# Designing a nanobody against a Hexacorallia calponin-homology domain

The target is a calponin-homology (CH) domain-containing protein from Hexacorallia.

Target sequence: MAFRPFHPSAADSKGKMASKWDKETARDICAWIQRATGESVPSDDPTSFAETLNDGQTLCKLANQIKPGAIKKINKMKMPFHKMENIGWFSDFLREYGVQAEYIFVTVDLYEKQNVPQVLIALKWLKIESEKKGVKL

Starting nanobody, numbered sequentially along the chain: DVQLQASGGGSVQAGGSLRLSCVASQNIFRFAEMGWYRQVPGSQRERVALIFSKFAAAAGSVEGRFTISRDNAKNSIYLQMNNLKPEDSAVYYCRAETATPYWGQGTQVTVSS

The two are predicted to dock like this:
């Protein structure tokens, strides 16, 4: 079952995020994102990581580097609706690309920082899946 | 497994109003982003509104006319559509964003001039 029916409060989530932040994995994933997209993402802190990825643009660019044309439109507007739309398109890409459901994040995990470590997990497994498919970034 | 049931579609003249409903078979709305999408034949689905926690918003194309709301006691979300235009004609779907997203079956909205 891939459904995750409960997210802790923002305060509780922040404390759990700090205890779950795998800095070594984050450094590897941020380096990978930079190689693929040219965008620099801070790796030492889950809050800065999430804030940099918040508009979903870098993530959508990453998806298109992995699979050209995967995400046909990337919103450039700063309104919350457009940012959340970008993130949702990336999460849909994860499912379509073959990342297993238990590793996928949903839009509010990133945008509302409800579970930023889950975003890192999803990116780790996206990298693994892309390498299995022969993608070299 | 979550089932979503969308209803409230129908035919209306331009300028009219409709209220769509989406009821979930399980208590999911407190924990998942919920949204309304629409699709015209030959086009991709587009999101027209979303709701999660205290945040609710509508797409710019329907801003000021469409309002999403939630009733957690009834496991339901709603889309109030006012001042409807012919370009709002579409099949409307509700969606629960979980790791495996759940979609309602569509409800047709037809706006005649």
């Amino acid at each position: 079952m891939a459904f995750r029916p409960f997210h802790p409060s923002a305060a509780d989530s922040k404390g759990k995020m700090a205890s779950k932040w795998d800095k070594e994995t984050a450094r590897d994933i941020c380096a990978w994102i930079q190689r693929a997209t040219g965008e620099s993402v801070p790796s030492d802190d889950p809050t800065s990581f999430a804030e940099t990825l918040n508009d979903g643009q870098t993530l959508c660019k990453l998806a298109n580097q992995i699979k050209p044309g995967a995400i046909k439109k990337i919103n450039k507007m700063k309104m919350p609706f457009h940012k959340m739309e970008n993130i949702g398109w990336f999460s849909d890409f994860l499912r379509e690309y073959g990342v297993q459901a238990e590793y996928i994040f949903v839009t509010v995990d990133l945008y509302e920082k409800q579970n930023v470590p889950q975003v890192l997990i999803a990116l780790k497994w996206l990298k693994i899946e892309s390498e299995k498919k022969g993608v070299k970034l | 497994d979550v089932q979503l049931q969308a209803s409230g579609g129908g035919s209306v003249q331009a300028g009219g109003s409709l209220r769509l409903s989406c009821v979930a078979s399980q208590n999911i709305f407190r924990f998942a982003e919920m949204g309304w999408y629409r699709q015209v034949p030959g086009s991709q689905r587009e999101r027209v509104a979303l709701i999660f926690s205290k945040f609710a918003a509508a797409a710019g194309s329907v801003e000021g006319r469409f309002t999403i709301s939630r009733d957690n006691a009834k496991n339901s979300i709603y889309l109030q559509m006012n001042n409807l235009k012919p370009e709002d004609s579409a099949v409307y779907y509700c969606r629960a964003e979980t790791a495996t997203p759940y979609w309602g079956q569509g409800t047709q909205v037809t706006v005649s001039s």

All structures and outcomes here come from a structural model, so they are plausible predictions that no experiment has checked.

## The binder's loops and the target's Phe6 and Arg95

What happens when the binder's phenylalanine 31 goes to tyrosine, alanine 58 to threonine and proline 101 to arginine? Predicted affinity decreases relative to the starting design, the first baseline. There, Phe31 in CDR1 rests on the target's Phe6, Ala58 in CDR2 grazes its Phe81, and Pro101 in CDR3 lies against its Arg95. The variant has no reliable pose, though placing one arginine beside another could cause repulsion.

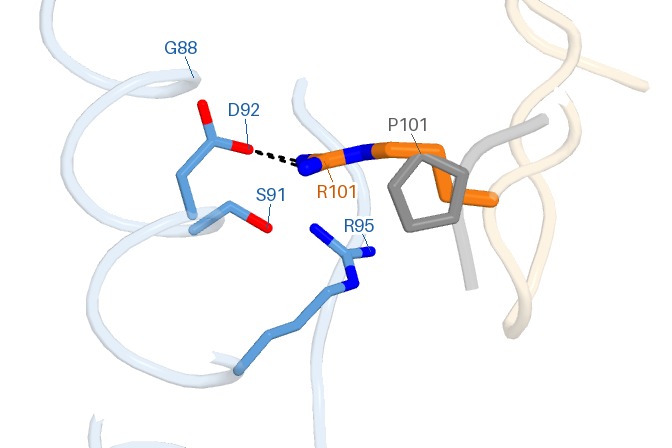
Proline 101 to arginine near the target's Asp92 and Arg95, with the old side chain gray, the new one orange and target residues blue. Each close-up shows one of several predicted models, with close polar atoms joined by dashes; only those that persist from model to model count as bonds in the text.

How does CDR3 respond to arginine 95 to asparagine, threonine 98 to tryptophan and alanine 99 to tryptophan? The result is a poorer predicted binder. The binder's Arg95 forms a salt bridge with the target's Asp92, despite the like charge of the target's own Arg95 nearby, and neutral asparagine cannot replace it. Thr98 and Ala99 hydrogen-bond through their backbones to the target's Arg95. Large rings might crowd this spot, but the model cannot place the variant with confidence.

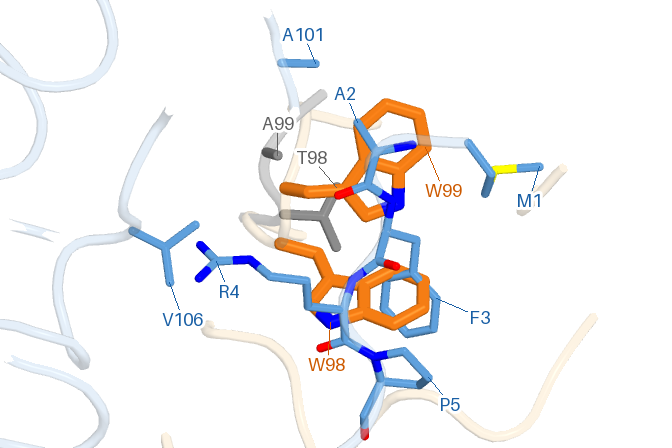
Threonine 98 and alanine 99 to tryptophan near the target's Phe3, Ala101 and Val106, with the variant laid onto the earlier design's pose.

What about phenylalanine 52 to serine with threonine 98 to isoleucine? Predicted affinity falls. Phe52 in CDR2 covers the target's Val108 and Glu112, a surface that serine is probably too small to span. Isoleucine also removes the hydroxyl at binder position 98, and without a dependable pose neither replacement can be singled out.

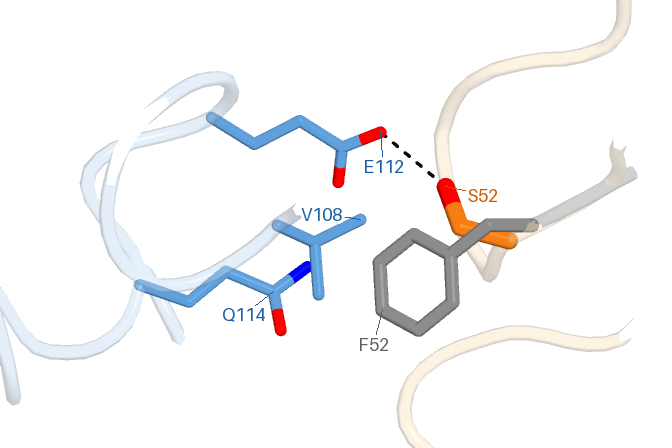
Phenylalanine 52 to serine beside the target's Val108, Glu112 and Gln114.

Does alanine 58 to tyrosine, paired with proline 101 to alanine, help? This too is a poorer predicted binder, with no settled pose. Tyrosine adds bulk where the binder only brushes the target's Phe81. Alanine removes the ring that lies against the target's Arg95 and may loosen CDR3, since proline restricts backbone motion.

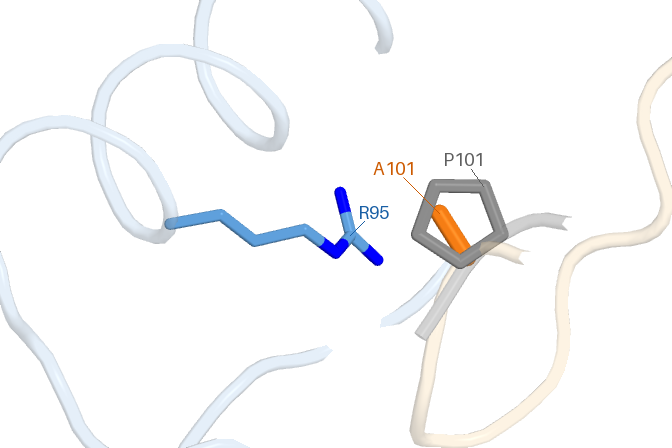
Proline 101 to alanine next to the target's Arg95.

Where do threonine 98 to serine and alanine 99 to lysine lead? Predicted affinity drops below the baseline. Both new residues could in principle keep the backbone hydrogen bonds to the target's Arg95, but the modelled placement is too uncertain to tell. The old contacts do not explain this result.

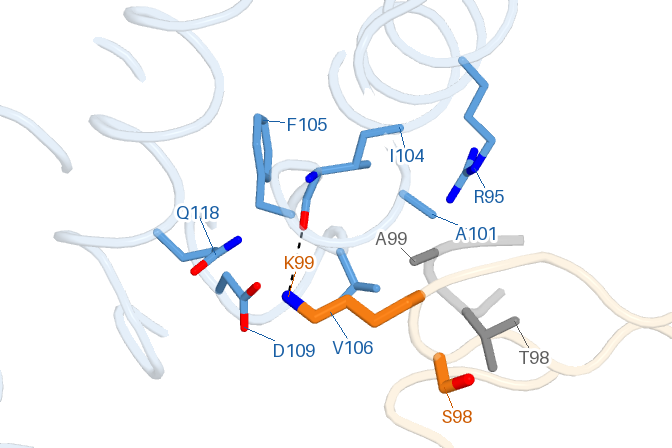
Threonine 98 to serine and alanine 99 to lysine near the target's Arg95, Ile104 and Gln118.

The next round combines phenylalanine 31 to asparagine, proline 101 to glutamate and tyrosine 102 to leucine; how does it fare? It is a poorer predicted binder. The binder gives up the rings that meet the target's Phe6 and Arg95, while its Tyr102 has no steady contact to lose. Glutamate might be expected to pair with the target's Arg95, but no trustworthy pose supports that idea.

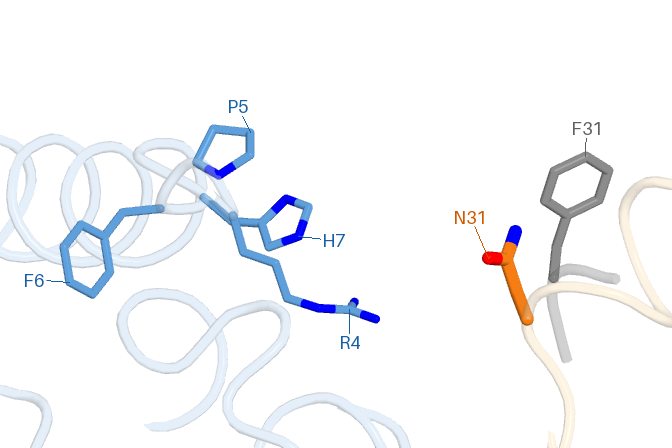
Phenylalanine 31 to asparagine beside the target's Pro5, Phe6 and His7.

What follows from phenylalanine 31 to histidine, alanine 57 to methionine and alanine 99 to arginine? Predicted affinity increases sharply, and this design becomes the baseline. The pose shifts: His31 has no lasting contact with the target's Phe6, while Met57 in CDR2 sits on the target's Phe81, as alanine did.

The binder's Arg99 keeps the backbone bond to the target's Arg95. It also hydrogen-bonds to the target's Gln118 and to the backbone of Glu102 and Ile104, and packs against Ile104 and Gln118. Arginine's branched tip can donate hydrogen bonds in several directions, which the lysine tried earlier does less readily. That makes it a likely contributor, although the three replacements share the credit.

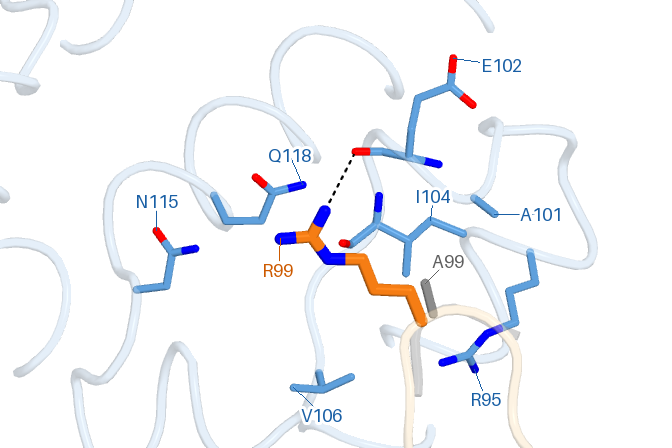
Alanine 99 to arginine among the target's Arg95, Glu102, Ile104 and Gln118.

## CDR2 and the target's helical surface

How does the new baseline take phenylalanine 52 to arginine with proline 101 to alanine? The variant is a much poorer predicted binder and cannot be positioned reliably. Arginine could pair with the target's Glu112, but it probably covers the nonpolar Val108 less well than a phenyl ring. The proline against the target's Arg95 is gone too, so the cause stays open.

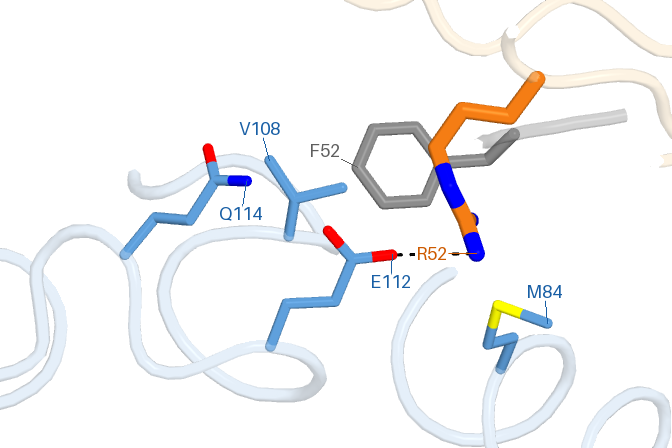
Phenylalanine 52 to arginine near the target's Val108 and Glu112.

What is the effect of glutamate 33 to asparagine and phenylalanine 55 to tryptophan? Predicted affinity decreases. In CDR1, Glu33 skims the target's Met84 and Thr107, and Asn33 likewise only skims Thr107 and Val108. In CDR2, Phe55 rests on the target's Pro80, whereas Trp55 finds no steady partner, perhaps because the larger ring fits poorly. The hydrogen bonds from the binder's Thr98 to the target's Arg95 and from its Arg99 to the target's Gln118 also disappear.

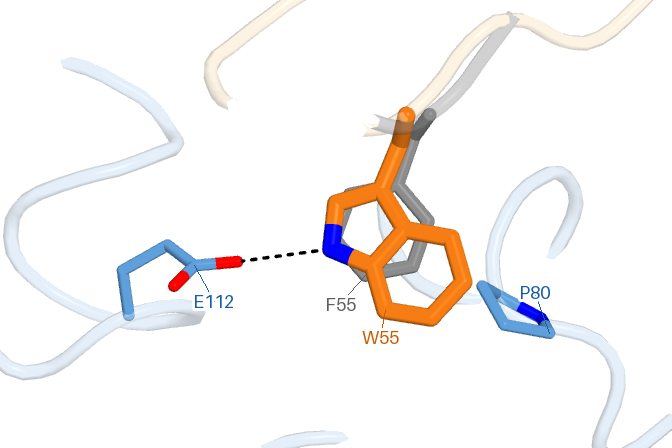
Phenylalanine 55 to tryptophan near the target's Pro80 and Glu112.

Suppose phenylalanine 52 to arginine comes with threonine 98 to leucine and threonine 100 to leucine: what then? Predicted affinity falls steeply, and no convincing pose emerges. The ring over the target's Val108 is again missing. So are the small polar CDR3 residues that bond to the target's Arg95 and lightly touch its Ala101. Either change could be responsible.

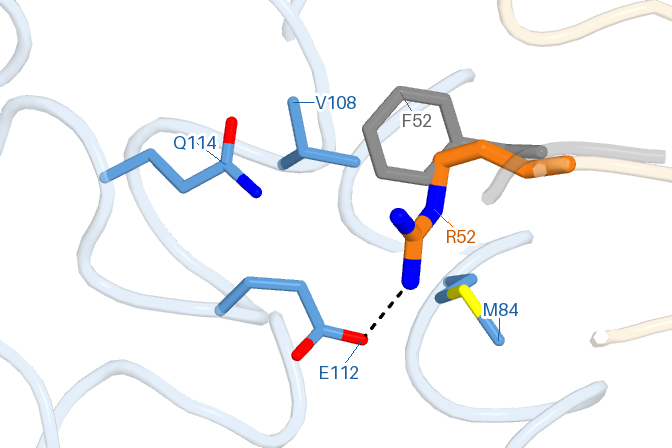
Phenylalanine 52 to arginine with the target's Met84, Val108, Glu112 and Gln114.

How do leucine 50 to tyrosine and alanine 59 to isoleucine compare with the baseline? They make a far poorer predicted binder. In CDR2, Leu50 nestles against the target's Phe81 and Met84, and Ala59 against Phe81. Both replacements are larger and may overfill a close fit, though the pose is too uncertain to show a clash.

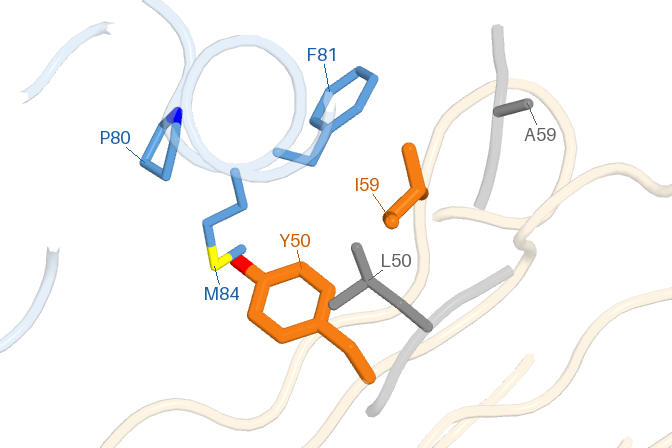
Leucine 50 to tyrosine and alanine 59 to isoleucine by the target's Pro80, Phe81 and Met84.

And methionine 57 to tyrosine with alanine 59 to phenylalanine? Predicted affinity decreases greatly, leaving no credible pose. Both original binder residues touch the target's Phe81. Aromatic rings can stack well, but these rigid groups may lack the room that flexible methionine and tiny alanine find.

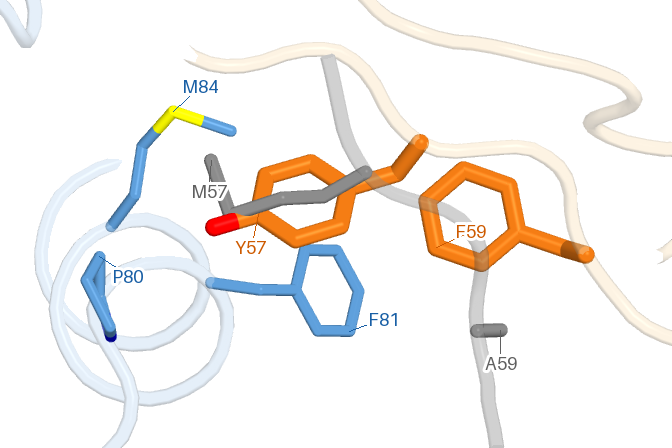
Methionine 57 to tyrosine and alanine 59 to phenylalanine by the target's Pro80, Phe81 and Met84.

## Around the target's Thr107

What comes of leucine 50 to isoleucine and glutamate 97 to glycine? A much poorer predicted binder results. Ile50 keeps leucine's contacts with the target's Phe81 and Met84. In CDR3, however, Glu97 packs against the target's Val106 and Thr107 and hydrogen-bonds to both the side chain and backbone of Thr107, while glycine merely grazes Val106. Losing this anchor is the likelier cause.

The binder's Glu33 gains a hydrogen bond to the target's Thr107, and its Phe52 reaches the target's Tyr111, apparently without compensating. The bonds from binder Thr98 to target Arg95 and binder Arg99 to target Gln118 are lost as well.

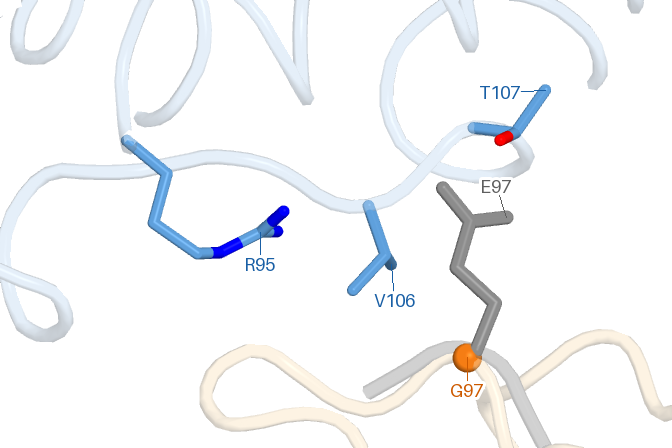
Glutamate 97 to glycine beside the target's Val106 and Thr107.

In CDR1, what do alanine 32 to threonine and glutamate 33 to leucine bring? Predicted affinity increases greatly, and both are carried into the new baseline. Position 32 has no steady target contact before or after. Leu33 packs against the target's Thr107 and Val108, which neither glutamate nor asparagine managed. A nonpolar side chain probably suits their methyl groups and avoids the cost of burying a charge, though Thr32 may help indirectly. The binder's Met57 also gains contact with the target's Met84, while its Thr98 loses the backbone bond to the target's Arg95.

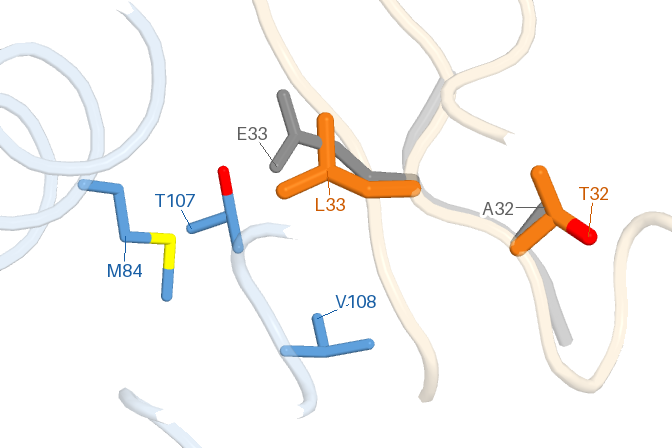
Alanine 32 to threonine and glutamate 33 to leucine near the target's Met84, Thr107 and Val108.

## CDR3 near the target's Ala101

Does leucine suit CDR3, as threonine 98 to leucine and threonine 100 to leucine? This is a far poorer predicted binder. Thr98 brushes the target's Arg95 and Val106, Leu98 only Val106, and position 100 still just skims the target's Ala101. The binder's framework Arg47 gains contact with the target's Glu85, but Leu33 leaves the target's Val108 and Arg99 stops packing on its Ile104. The leucines seem to disturb useful contacts while adding little.

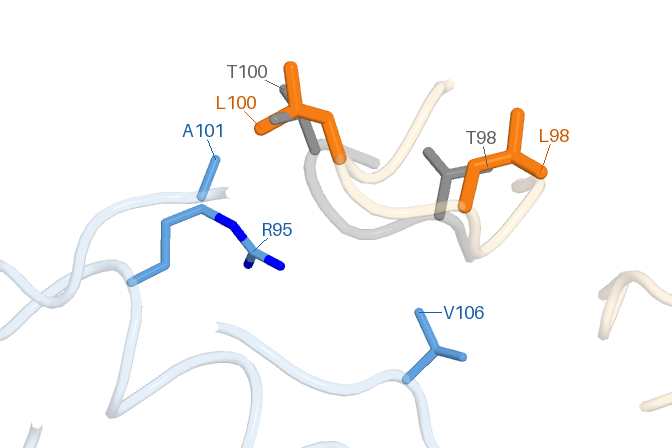
Threonines 98 and 100 to leucine near the target's Arg95, Ala101 and Val106.

What if alanine 58 to tyrosine joins threonine 98 to leucine and threonine 100 to leucine? Predicted affinity again lands far below the baseline. Tyr58 touches the target's Phe81 as faintly as alanine does, and Leu98 grazes its Val106. Leu100 now packs against the target's Ala101, but the binder's Arg99 loses its hydrogen bonds to the backbone of the target's Glu102 and Ile104, along with its packing on Ile104. That looks like a poor trade.

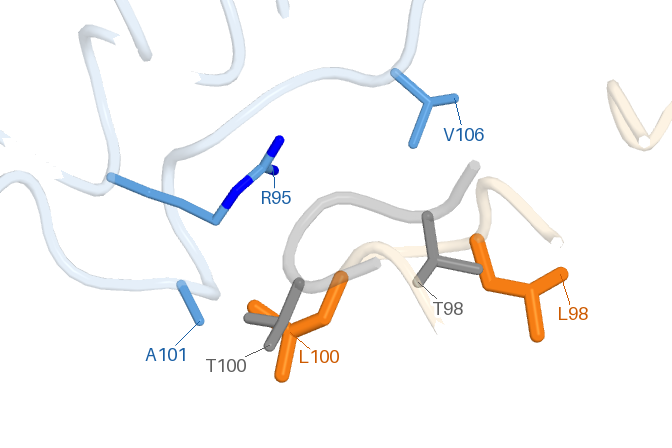
Threonines 98 and 100 to leucine near the target's Arg95, Ala101 and Val106, with the old binder laid onto the new pose.

How does threonine 100 to leucine fare with proline 101 to alanine? Predicted affinity decreases sharply. Leu100 lightly touches the target's Arg95 and Ala101, and Ala101 of the binder keeps proline's contact with the target's Arg95. The binder's Phe52 loses its packing on the target's Glu112. These modest changes do not explain so large a drop; an altered loop shape is one possibility.

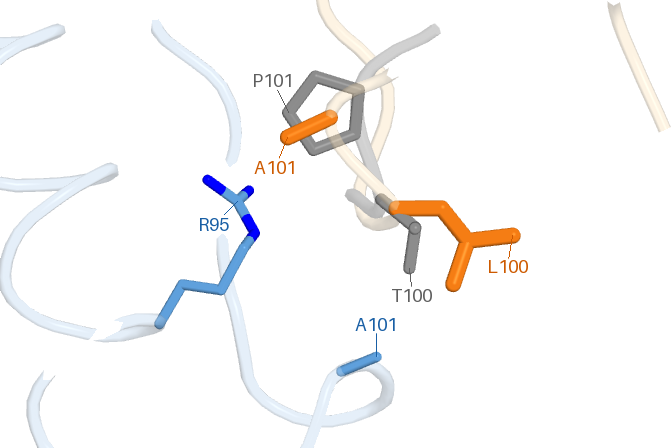
Threonine 100 to leucine and proline 101 to alanine near the target's Arg95 and Ala101.

## The interface as a whole

The best design carries His31, Thr32, Leu33, Met57 and Arg99. It is a far better predicted binder than the start, with a moderately confident modelled interface.

Its sequence: DVQLQASGGGSVQAGGSLRLSCVASQNIFRHTLMGWYRQVPGSQRERVALIFSKFAMAAGSVEGRFTISRDNAKNSIYLQMNNLKPEDSAVYYCRAETRTPYWGQGTQVTVSS

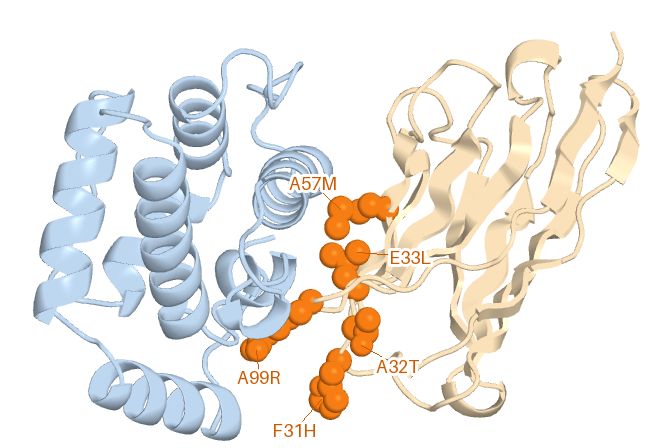
The final complex, with the target pale blue, the binder pale orange and side chains that differ from the start as orange spheres.

The predictions favor a close nonpolar fit around the target's Pro80, Phe81 and Met84, supplied by the binder's Leu50, Met57 and small Ala59, with framework Arg47 also on Phe81. They favor leucine at binder position 33 against the target's Thr107 and Val108, and phenylalanine at 52 over its Val108 and Glu112. The binder's Phe55 ends up against the target's Phe3.

In CDR3, they favor polar anchors: Arg95 for the target's Asp92, Glu97 for its Thr107, and Arg99 for the backbone of its Glu102 and Ile104. Keeping the binder's Thr98, Thr100 and Pro101 around these anchors is also favored.

Because replacements come in groups, the warnings are inferences too. The predictions disfavor extra bulk around the target's Phe81, serine or arginine at binder position 52, tryptophan at 55, glycine at 97, and large nonpolar side chains at 98 and 100.